User: A lone phenylalanine stands out among the aliphatic and polar residues of a site on this target, a LuxR family two-component transcriptional regulator from Actinomycetes.

Target: MTTLRIAAVDDHPALLAGLQLELARLEPSLEFVATAPTVPDLLFQLEGAVPPDVVLLDLRLGDGSRPAGNVAALLAAGSRVLVYTEGREHTPALEALQAGAQGVLLKDRPVATVAEALRAVAAGDTVPSAETAAALQVDETLTSHLSPQERRVLELYAGGMPARSVALRLGVTLETAKSYLKRIRAKYAALDRPAYTRMELYRRAVEDGVLAPLMPPATRGPED

Starting minibinder: SEKEEMRRILEAQKEIGAAIFREEYREIRAMGNGPEARELMRRLFDSAGDLMILLNRRLRALD

Co-folded model of the target and the binder:
């Protein structure tokens, strides 16, 4: 027997209480395992546990968070995301879908519709494809202003290599590698594109096409 | 094909981004719940979201 594990993020817990009661009565194969007012609170609650199969994510949260960040965090933690909202904000719903949410439901939908959507999302239902081709950002970006060594440092570090390993690879001291990173960050800040955290720096490297293609993981075929 | 290779690269970039997110999330959680930690968490979420939008846009462009 397979029970789907559901969580929800909504800062109005009374609105979720009705849904939880109706699902428990009508849809016993769907189990609410957690609710929280913010995504960070949910992730803290679930730390160390198997992630929920699907998270119902409200678009209006009182913590000032953006839909895209919330979706990205939940996906990174291992859950699929279904937006569940009062639903008059097209732009926030589109942002969530662009970040990888698999659908949008209004809170006024019948419980049976919510259950069907949860099952579809858990099964990997496809999101409608966007028809517009994405423009690559290649113009006079920061990468055209980085020195060759700065570009090499960014490529290695943003690709996952610790600063100590970057230093070793490039034949420089750790302090020299850190100096390059500081200069790279300063250059991005001067363009109003901050890159102080590692995630921010990785994002900038991806935006600017700095990363070399990664080698595929070693083959894990049945031949041991 | 070139499209299949690019799809593989983009999916790998999503996985690297997720790994970085998980590492930074743990580090920020270890700082506690002060104003500094909350600001870093907000920045982590914002950047991860913008990265996912970018990568999904590039993936859609392959279709």

How do they meet?

Expert: All structures and outcomes here are computed predictions, with no assay behind them. The binder's two helices lie against target residues Val39 to Phe44, Arg66 to Ala76, Gln98 and Ala99, and also reach the region around Met199.

User: What does Phe45Val/Ser47Asp/Arg58Lys do?

Expert: Predicted binding is weaker, so the starting design remains the parent. Binder Phe45 rests on target Val39, Pro40, Gly69, Asn70 and Ala73, a surface valine probably cannot span. Binder Ser47 touches target Met199 and Glu200, while Arg58 hydrogen-bonds to the target backbone. The variant has no reliable pose, leaving its contacts unknown.

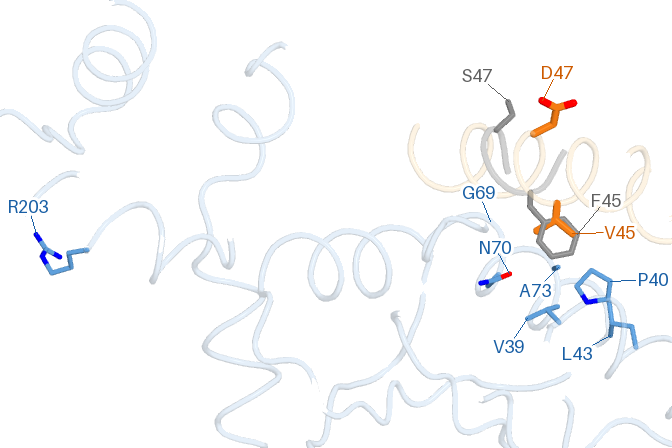
Phe45Val and Ser47Asp with target Val39, Pro40, Ala73 and Arg203; old side chains are gray, new ones orange and target residues blue. The close-ups each come from a single predicted structure, whose polar contacts are dashed; the text follows the consensus of the predictions, so the two can differ.

User: And Ala18Tyr/Tyr25Phe/Met41Arg?

Expert: The calculation strongly favors this variant, which becomes the parent. Tyr18 reaches target Leu75 as well as Ala76. Phe25 trades a hydrogen bond to the target's Phe44 backbone for packing against Pro40 and Phe44, keeping Leu43. Arg41 leans on target Pro40, which methionine only grazes. Elsewhere, binder Arg29 gains a salt bridge to target Glu47. Broader nonpolar burial plausibly helps, though no substitution can be credited alone.

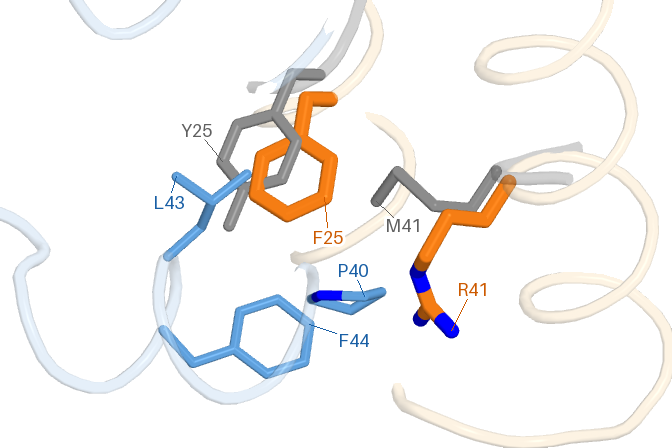
Tyr25Phe and Met41Arg beside target Pro40, Leu43 and Phe44.

User: How does Ala12Arg/Phe25Tyr/Asp50Glu fare?

Expert: It is predicted to destabilize the complex greatly. No dependable pose emerges. Ala12 has no steady contact to lose, but tyrosine returns a hydroxyl to a nonpolar patch, and the longer glutamate may disturb Asp50's salt bridges with target Arg66 and Arg203.

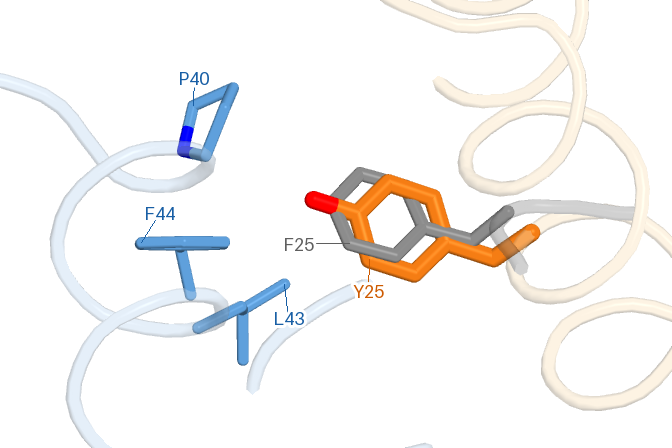
Phe25Tyr with target Pro40, Leu43 and Phe44.

User: What about Phe21Ser/Arg43Lys?

Expert: Predicted binding is much weaker. Phe21 covers target Ala73 and Ala76, whereas serine only brushes Ala76. Small alanines leave room for a ring, which serine probably cannot fill. Lys43 also loses arginine's salt bridge to target Glu200.

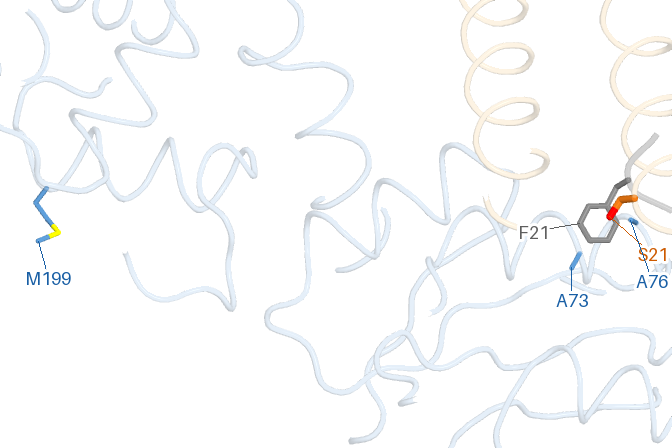
Phe21Ser near target Ala73, Ala76 and Met199.

User: And Ala12Ser/Ser47Trp/Gly49Ile?

Expert: The calculation heavily disfavors it. In the parent, Ala12 makes no steady contact, Ser47 skims target Met199, Glu200 and Arg203, and Gly49 skims target Ala68, Gly69, Ala72 and Ala99. Bulkier side chains may crowd these surfaces, but there is no trustworthy pose to confirm that.

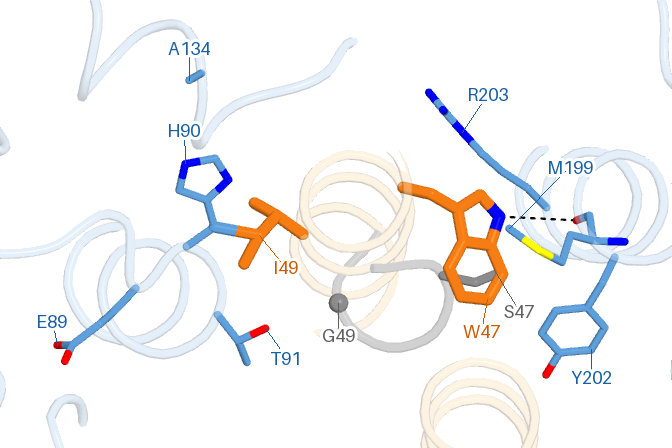
Gly49Ile and Ser47Trp with target residues including His90, Met199 and Tyr202.

User: What happens with Gly17Ala/Pro35Glu/Leu54Ile?

Expert: Predicted binding is stronger, and all three substitutions carry forward. The contacts do not explain why: Ala17 loses glycine's faint contacts, position 35 has no steady partner either way, and Ile54 keeps target Glu207 but loses Val206. Replacing glycine and proline may steady the binder's helices.

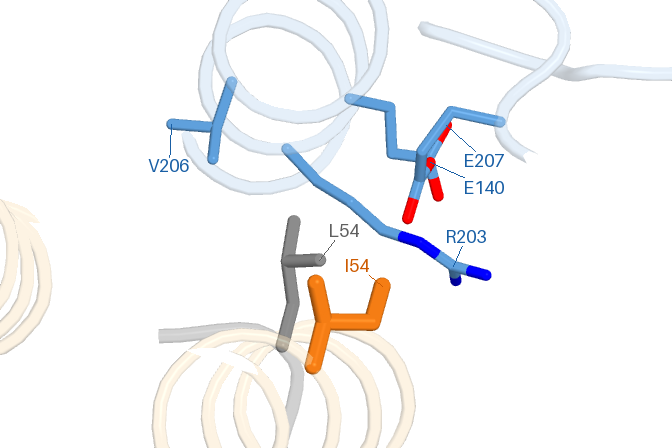
Leu54Ile near target Arg203, Val206 and Glu207.

User: How about Arg29Val/Gly49Ser?

Expert: This pair is predicted to destabilize the complex markedly. Arg29 lies against target Phe44, hydrogen-bonds to its backbone and pairs with Glu47; short, uncharged valine does none of this. Ser49 finds no steady partner. The binder shifts, and its Tyr18 and Phe21 lose packing too.

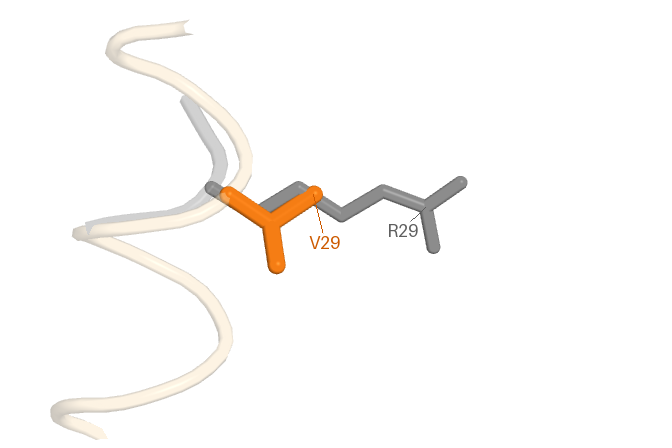
Arg29Val, with the old binder laid onto the new pose and no target residue close enough to draw.

User: What does Ile9Met/Met52Phe give?

Expert: It is disfavored by the calculation. Position 9 has no steady contact before or after. Phe52 adds target Leu75 to methionine's Ala72 and Ala99, but the pose moves, so the rigid ring may gain contact at the expense of overall fit.

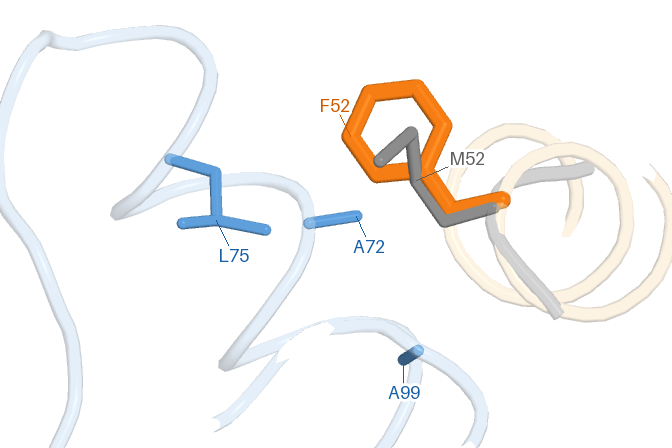
Met52Phe with target Ala72, Leu75 and Ala99, the old binder overlaid on the new pose.

User: And Glu23Thr/Met52Ile?

Expert: This variant is predicted to stabilize the complex and becomes the parent. Neither residue at binder position 23 holds a steady contact. Ile52 keeps target Ala99 and releases Ala72 as the pose shifts. A compact side chain may seat better here, but the contacts alone do not explain the gain.

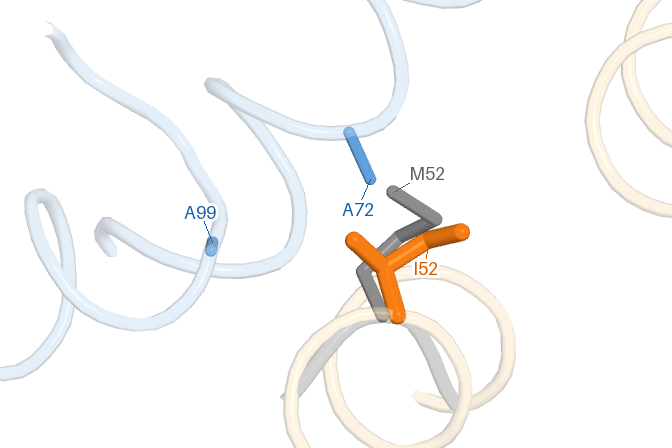
Met52Ile with target Ala72 and Ala99, the old binder overlaid on the new pose.

User: What of Phe25Leu/Arg29Leu?

Expert: Predicted binding is far weaker. Phe25 lies against target Leu43 and Phe44, while Leu25 merely grazes Leu43. Leu29 loses all of arginine's interactions with target Phe44 and Glu47. Hydrophobicity alone seems insufficient for this patch.

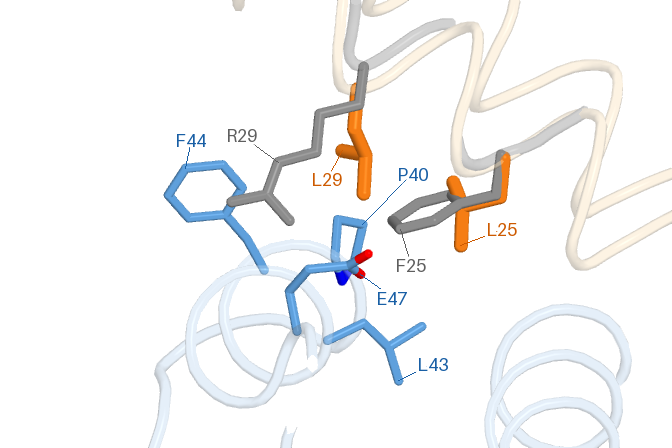
Arg29Leu and Phe25Leu beside target Pro40, Leu43, Phe44 and Glu47.

User: How does Arg29Met/Asp50Gln compare?

Expert: It is strongly disfavored by the calculation. Met29 still touches target Phe44 but lacks the backbone hydrogen bond and the Glu47 salt bridge, and Gln50 loses the bridge to target Arg66. The pose shifts, and binder Phe25 leaves target Phe44. Removing both charges probably costs more than packing can repay.

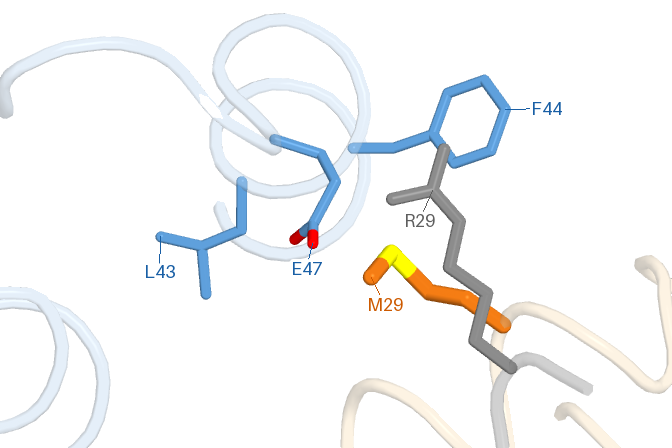
Arg29Met near target Leu43, Phe44 and Glu47.

User: And Phe45Gln/Ile53Arg/Asn56Gln?

Expert: A large destabilization is predicted. In the parent, Phe45 covers the target patch around Val39, Ile53 sits against target Ala68, Gln98 and Ala99, and Asn56 hydrogen-bonds to the backbone of the latter two. The variant cannot be placed with confidence, but polar replacements plausibly spoil the packing, and Gln56 may overreach.

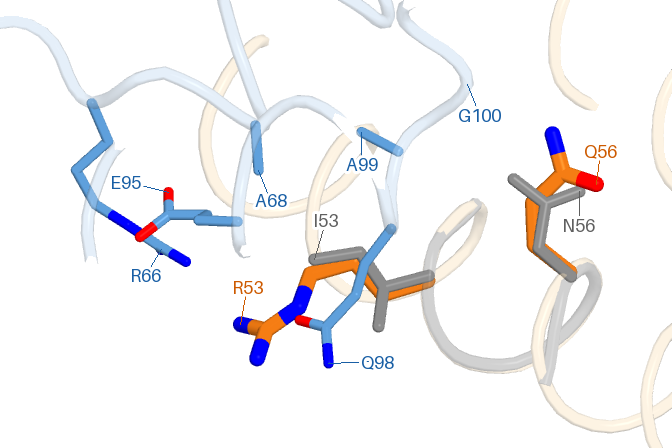
Ile53Arg and Asn56Gln with target Arg66, Ala68, Gln98 and Ala99, the variant laid onto the parent's pose.

User: What about Met6Lys/Leu40Arg/Asp50Glu?

Expert: Predicted binding is much weaker. Binder positions 6 and 40 have no steady contacts in either design, Glu50 retains the salt bridge to target Arg66, and binder Ile52 even gains target Ala72. The pose shifts, but the contacts leave the loss unexplained.

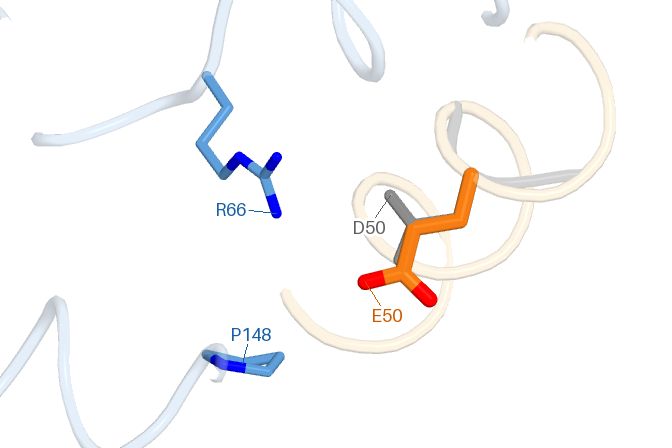
Asp50Glu with target Arg66 and Pro148, the old binder overlaid on the new pose.

User: How does Tyr18Gln/Phe21His/Arg60Pro do?

Expert: The calculation disfavors it by a wide margin. Its pose is uncertain, but smaller, more polar residues probably cover target Ala73, Leu75 and Ala76 less well than Tyr18 and Phe21 do. Arg60 only brushes target Gln98 and Asp139, though proline could distort the binder's helix there.

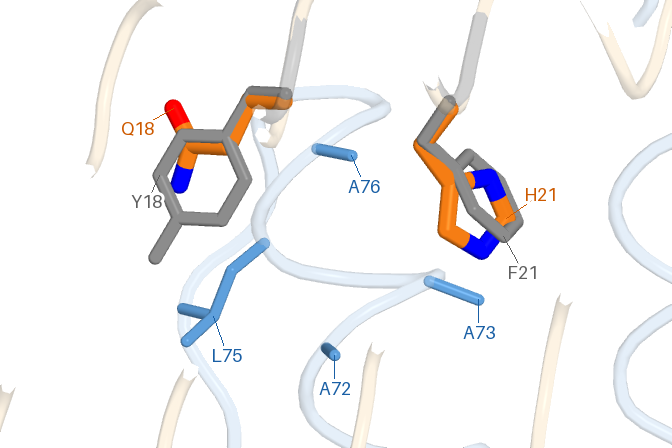
Phe21His and Tyr18Gln with target Ala72, Ala73, Leu75 and Ala76, the variant laid onto the parent's pose.

User: And Ile20Leu/Phe25Tyr?

Expert: It is predicted to destabilize the complex. Position 20 has no steady contact either way. Tyr25 keeps target Leu43 but loses Phe44, and binder Arg29 loses its hydrogen bond to that residue's backbone. The hydroxyl may be hard to accommodate, consistent with the other exchanges of tyrosine and phenylalanine here.

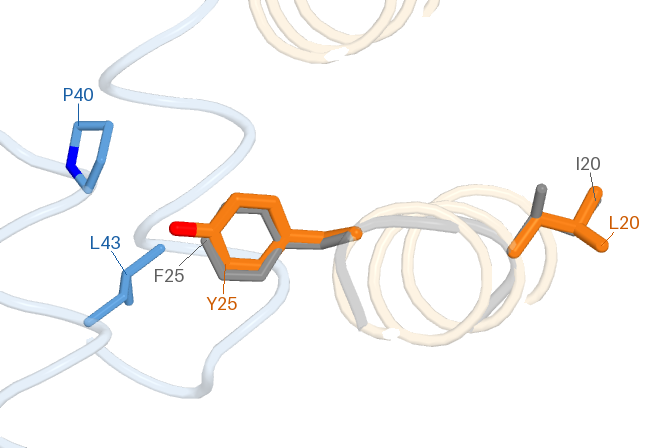
Phe25Tyr and Ile20Leu with target Pro40 and Leu43.

User: Which design is best overall?

Expert: The one carrying Gly17Ala/Ala18Tyr/Glu23Thr/Tyr25Phe/Pro35Glu/Met41Arg/Met52Ile/Leu54Ile. Its predicted binding is far stronger than the starting design's, and its interface is modelled with confidence.

Final sequence: SEKEEMRRILEAQKEIAYAIFRTEFREIRAMGNGEEARELRRRLFDSAGDLIIILNRRLRALD

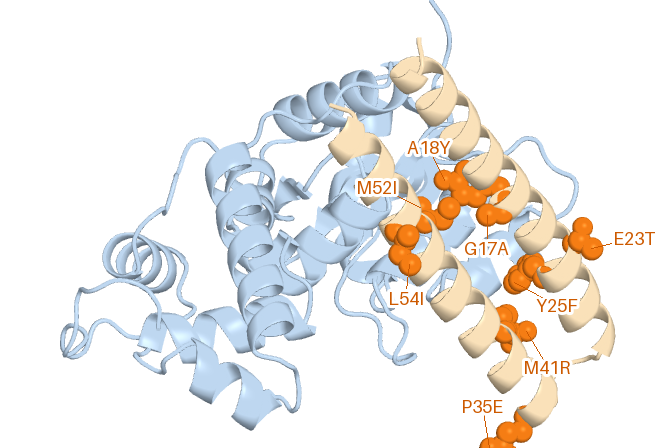
The final complex, with the target pale blue, the binder pale orange and side chains that differ from the start as orange spheres.

User: What does this target want from a binder?

Expert: The predictions favor aromatic rings over its nonpolar helical surfaces: binder Tyr18 on target Leu75 and Ala76, Phe21 on Ala73 and Ala76, Phe25 on Leu43 and Phe44, and Phe45 on Val39, Pro40, Gly69 and Ala73. Binder Ile52 and Ile53 add aliphatic packing around target Ala99, and binder Arg41 rests on target Pro40.

They also favor matched polar partners: binder Arg29 for target Glu47 and the Phe44 backbone, Asp50 for target Arg66, and Asn56 for the target backbone at Gln98 and Ala99. The starting contacts around target Met199 do not persist as steady ones.

Because substitutions come in groups, lessons about single positions are inferences. With that caution, the predictions argue against shrinking the binder's rings or making them more polar, removing the charges at 29 and 50, lengthening Asp50, enlarging Gly49, or placing a ring at 52.